User: A phenylalanine on one of the target's helices lies against several side chains of an 84-residue minibinder. The target is an aminoglycoside phosphotransferase domain-containing protein from Dysgonomonas, possibly just one domain of it.

Target: MRTETVKDIIELFDSADIMMAYHDMLCGDLIAEGCSRVVYECDYDKSCVVKIHKNVDRLPSDNILEWELWEMVKGMNNDVPKWFAPCVRISENGRILIQKKTTPLTDKQWNNLKEIPTYLSDVKKTNFGMYKGHICMHDYAFTLYRLGISNKMRKISKENRIRS

Starting binder: MSKFVESIMGPVTEENKELMIELNKLVNKYVYLYQKMGRIVRQLKATPDEEEERIEELIEQIFETQEQLKETKKQVNAVFRKLL

Predicted complex (target, then binder):
Amino acid sequence: MRTETVKDIIELFDSADIMMAYHDMLCGDLIAEGCSRVVYECDYDKSCVVKIHKNVDRLPSDNILEWELWEMVKGMNNDVPKWFAPCVRISENGRILIQKKTTPLTDKQWNNLKEIPTYLSDVKKTNFGMYKGHICMHDYAFTLYRLGISNKMRKISKENRIRS
Amino acid sequence: MSKFVESIMGPVTEENKELMIELNKLVNKYVYLYQKMGRIVRQLKATPDEEEERIEELIEQIFETQEQLKETKKQVNAVFRKLL
Repeated sequence: MRTETVKDIIELFDSADIMMAYHDMLCGDLIAEGCSRVVYECDYDKSCVVKIHKNVDRLPSDNILEWELWEMVKGMNNDVPKWFAPCVRISENGRILIQKKTTPLTDKQWNNLKEIPTYLSDVKKTNFGMYKGHICMHDYAFTLYRLGISNKMRKISKENRIRS
Repeated sequence: MSKFVESIMGPVTEENKELMIELNKLVNKYVYLYQKMGRIVRQLKATPDEEEERIEELIEQIFETQEQLKETKKQVNAVFRKLL
């Protein structure tokens, strides 16, 4: 267990509020930081991550869109839900999303992924992970599935592989 | 029952009622201690460097409150896990 210095405590609690208390309760180690959200280990459930929007003055659209997409596909009796990391809980205001944790893809796993459904967008290695033996997307706020349903698969483009 | 608890764990049911009540009490205690730490830190920052006895009192309160936060978080996590 890490012993925090007085300096660290002062810095952490300088602007303490109720949302920071909830954050501190839920979040373990930092996993990743993106443009709109920070992702942490879920302290009470190691099988999950906690996604928190960074800007309190903006609508937490990424969390809400991921939640709504998962809710739409989760009950389907086909392969569609397997392409998405399940969402477990969302806070009332949408700022906190709890989602099933994926393992980052190895280069071999990413290179072996030849085709993906045409409805997946924002295709790059870091948006995919391994979940229960299959590759799925864990960052899917802008997936176009709700705009059109297709059984079509597509190859991952050379440009997307270079950028990954 | 706080909005935070229900949004994270879902609705209260007859099966989970006692655990949800316990969780709500612990979450409220954690929020209280967190806000208390914020107050202590602000008092410390406002205390002149030459007030050495007051500074020591506030540092002791920081460490005491930190231990209470750690213990309460442990209890919160234990109840979260029982509800899963």

How is each change judged?

Reply: All structures and outcomes are computed, not measured. Each trial is compared with the working design, the best so far.

User: Might the Q35L variant be expected to bind more poorly?

Reply: No; it should bind better. On the binder's first helix, glutamine only grazes target I18, whereas leucine rests against target D17. Binder R42 also gains a hydrogen bond to target D14's backbone, suggesting closer seating. Q35L joins the working design.

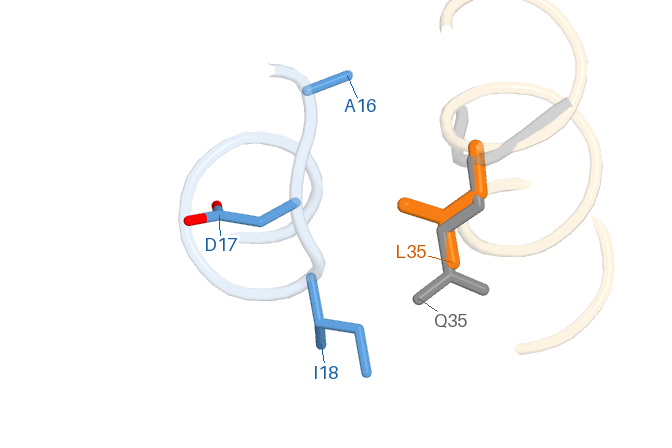
Q35L near target A16, D17 and I18, with the old side chain gray, the new orange and target residues blue. Here and below, any dashes link polar atoms that lie close in one sampled model; only those that persist from model to model count as bonds in the text.

User: Is M9F expected to increase affinity?

Reply: Yes, an increase is expected. This loop residue keeps touching target Y44 and adds M25, though its backbone hydrogen bond to R89 goes. The ring probably covers this hydrophobic patch better. M9F stays.

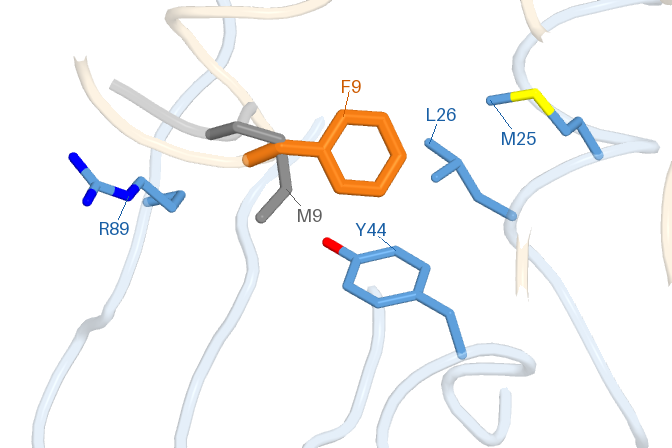
M9F with target M25, L26, Y44 and R89.

User: Before I order Y34E, does it hurt binding?

Reply: Yes, predicted binding suffers badly. The first-helix tyrosine spans target F13, A16, M20, A21 and D24. Glutamate keeps only A21 and brings negative charge near D24, probably adding repulsion to lost packing.

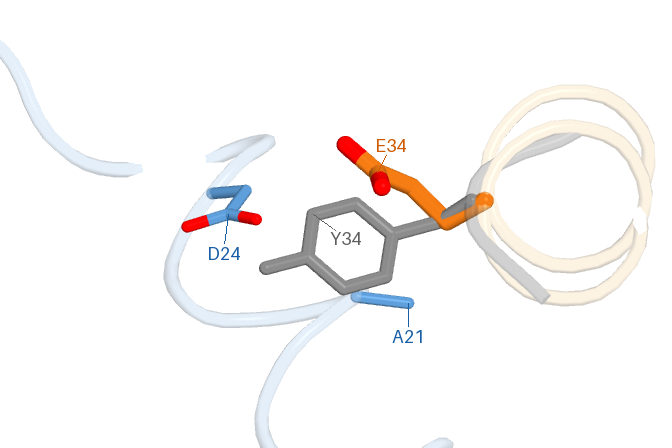
Y34E near target A21 and D24, with the old binder overlaid on the new pose.

User: What happens to affinity with Y34P?

Reply: Predicted affinity falls sharply. No reliable bound arrangement emerges, so contacts cannot be compared. Proline removes the aromatic ring and may distort the helix.

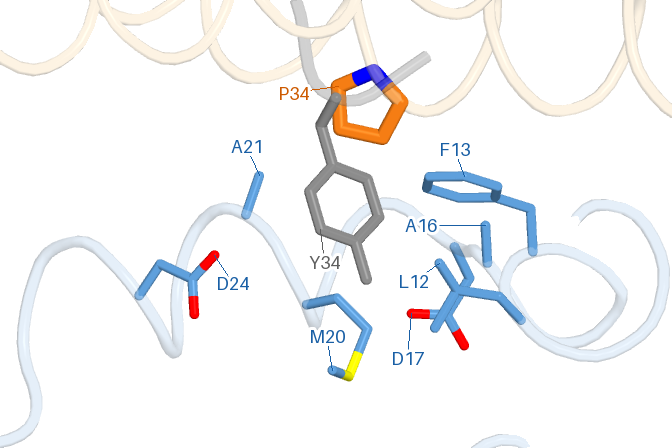
Y34P with target F13, M20, A21 and D24.

User: Might Y30F be expected to weaken binding?

Reply: No; binding should be similar. This first-helix ring loses its hydrogen bond to target D24 but still touches D24 and M25 and adds A21, perhaps compensating. The working design keeps tyrosine.

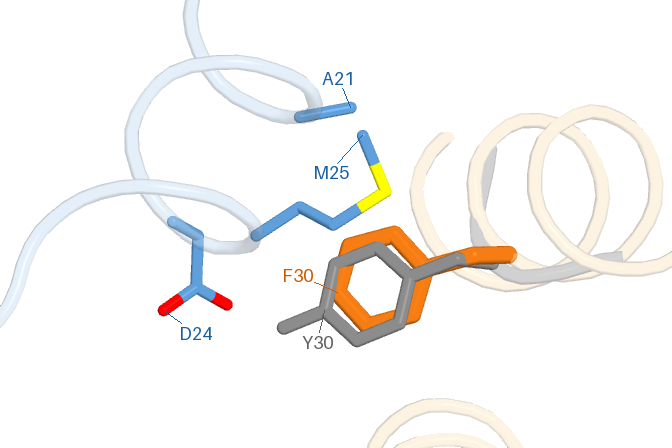
Y30F with target A21, D24 and M25.

User: Is I8R expected to raise affinity?

Reply: No; a large decrease is expected. The loop isoleucine nestles against target L26, Y44, S91 and I96, with a backbone hydrogen bond to Y44. Arginine loses all this and merely brushes I90. A long, charged side chain seems unsuited to this mostly hydrophobic patch.

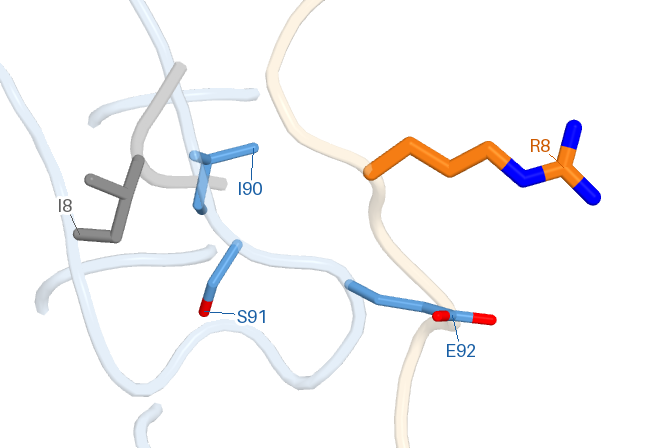
I8R near target I90, S91 and E92, with the old binder overlaid on the new pose.

User: Before Q66D goes on the order sheet, does it hurt?

Reply: Yes, predicted binding suffers. On the second helix, glutamine hydrogen-bonds to target E4, while aspartate only touches target I9. Being shorter and negative, it is probably a poor partner for a glutamate.

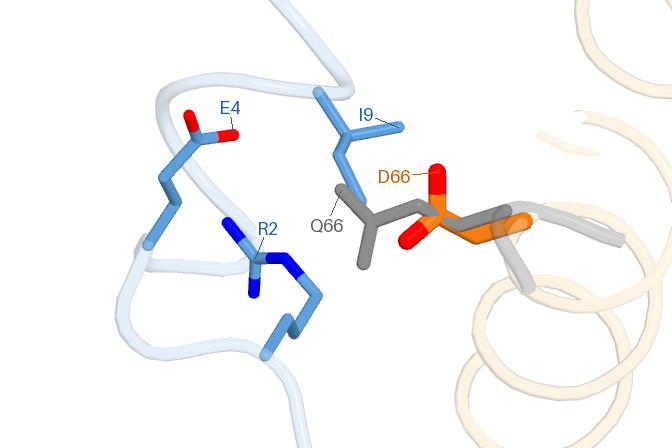
Q66D with target R2, E4 and I9.

User: What does M37F do to affinity?

Reply: Predicted affinity drops steeply. The first-helix methionine touches target I9 and F13; phenylalanine keeps only F13. Binder R42 and Q66 also lose hydrogen bonds, so the rigid ring may disturb the fit nearby.

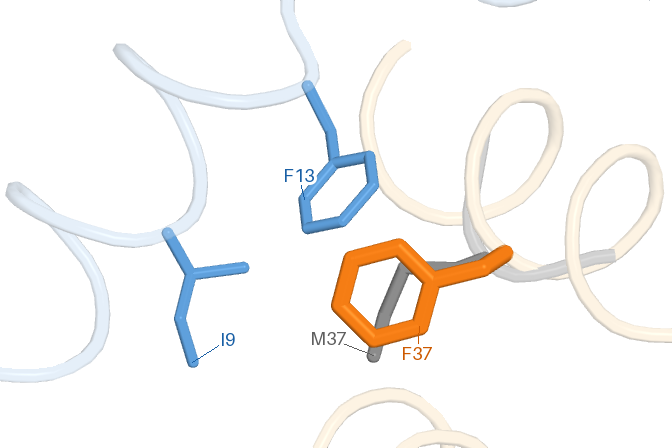
M37F with target I9 and F13.

User: Might the Y34M variant bind more poorly?

Reply: Yes, much poorer binding is expected. Methionine touches the same target residues as tyrosine, so those contacts do not explain it, though binder Q66 loses its hydrogen bond to target E4. Together, the substitutions here suggest that tyrosine's broad, flat shape matters.

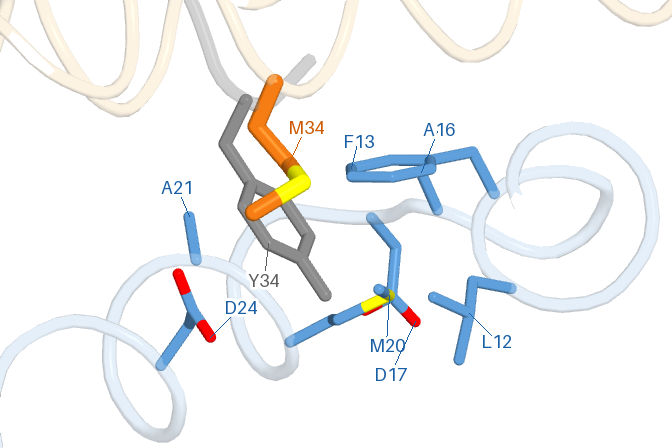
Y34M with target F13, A16, M20, A21 and D24.

User: Is K70M expected to increase affinity?

Reply: No; a decrease is expected. Neither residue at this second-helix position makes lasting contact with the target, leaving the loss unexplained.

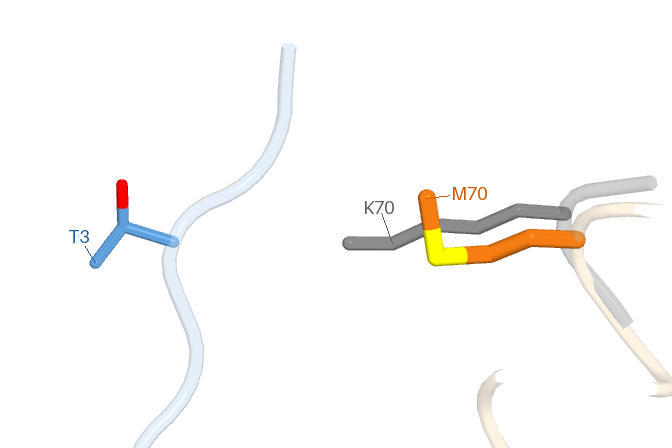
K70M near target T3.

User: Before I order I8V, does it hurt binding?

Reply: Yes, weaker binding is predicted, though less severely than with arginine. Valine retains target L26, Y44 and the backbone hydrogen bond but loses S91 and I96. One carbon smaller, it probably underfills the patch.

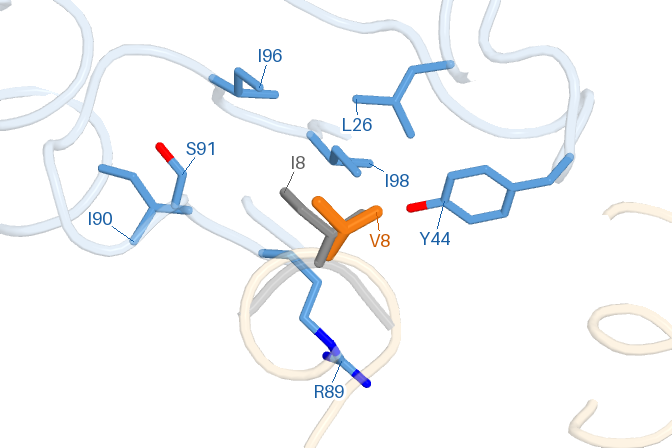
I8V with target L26, Y44, S91 and I96.

User: What happens to affinity with E6L+L84Q?

Reply: Predicted affinity rises. Binder position 6, in the opening loop, has no persistent contact before or after. At the binder's end, leucine skims target D45, whereas glutamine's amide hydrogen-bonds to Y44 and D45, and the residue also touches V88. Binder S7 gains hydrogen bonds to target E92. Neither change is tested alone, so the credit cannot be divided. Both carry forward.

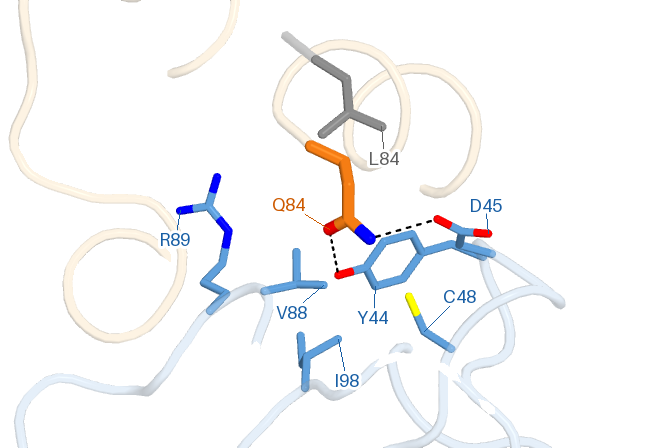
L84Q near target Y44, D45 and V88, with the old binder overlaid on the new pose.

User: Might Y30F be expected to weaken this working design?

Reply: Yes, poorer binding is expected. Phenylalanine again trades the hydrogen bond to target D24 for packing, but now binder S7 and N77 also lose hydrogen bonds. The hydroxyl's value seems to depend on the rest of the design.

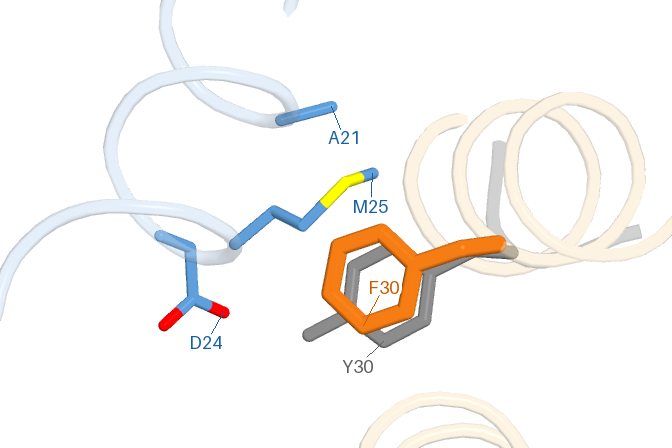
Y30F with target A21, D24 and M25.

User: Is N77H expected to improve affinity?

Reply: Yes, an increase is expected. The second-helix asparagine hydrogen-bonds to target D43 and touches Y44. Histidine lies against both and bonds to the backbone of M25 instead, so its polar ring may supply packing and a hydrogen bond together. The opening loop also shifts, bringing binder F9 against target Y22 and L26. N77H is kept.

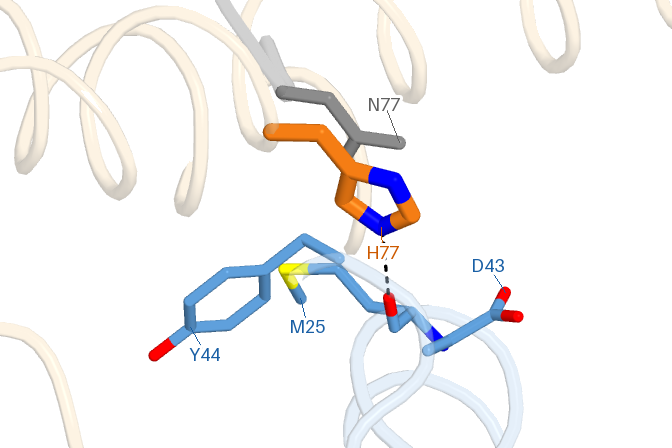
N77H with target M25, D43 and Y44.

User: Before I order K45A, does it hurt?

Reply: No, it is predicted to be essentially neutral. Alanine gives up the first-helix lysine's contact with target I10 and salt bridge to D14. Perhaps water competes for that bridge, making it worth little. Lysine stays.

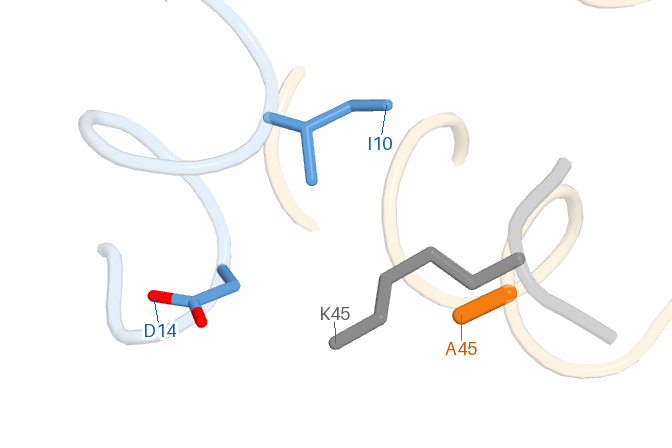
K45A with target I10 and D14.

User: What happens to affinity with L35M+M37Q?

Reply: Predicted affinity holds steady. Methionine at 35 adds target A16 and I18 to D17, while glutamine at 37 still touches target I9 and F13, perhaps because it is slender like the methionine it replaces. Opposing effects could be cancelling. Neither change is adopted.

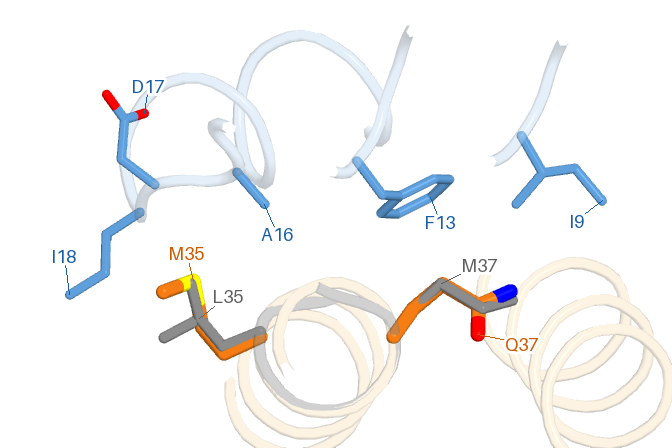
L35M+M37Q with target I9, F13, A16, D17 and I18.

User: Might the K3T variant bind more poorly?

Reply: No; binding should be similar. The loop lysine only brushes target V56, D57 and N93, and threonine has no regular contact, so little seems to be lost. The working design is unchanged.

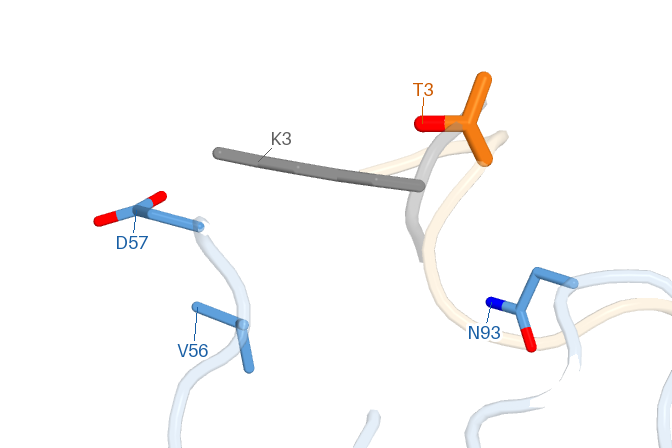
K3T near target V56, D57 and N93.

User: Which design comes out best?

Reply: The one carrying E6L+M9F+Q35L+N77H+L84Q. It is predicted to bind far better than the start, with a confidently modelled interface.

Final binder: MSKFVLSIFGPVTEENKELMIELNKLVNKYVYLYLKMGRIVRQLKATPDEEEERIEELIEQIFETQEQLKETKKQVHAVFRKLQ

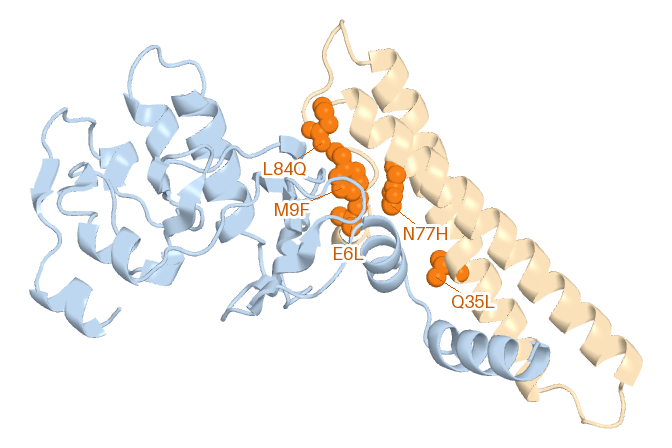
The final complex, with the target pale blue, the binder pale orange and side chains differing from the start as orange spheres.

User: What does this target want from a binder?

Reply: The predictions favor covering the helical face around target F13 with tyrosine at binder position 34, a flexible, slender side chain at 37 and leucine at 35. Tyrosine at 30 is the safer partner for target D24.

For the patch around target L26, Y44 and I96, they favor isoleucine at binder position 8 and phenylalanine at 9, although after the loop shifts, F9 does the packing and I8 bonds through its backbone. Nearby, they favor histidine at 77, and glutamine at 84 together with leucine at 6. Glutamine at 66 and lysine at 70 are worth retaining, while 3 and 45 look tolerant.

They argue against replacing binder Y34, putting arginine or valine at 8, a bulky ring at 37, and acidic side chains facing target D24 or E4.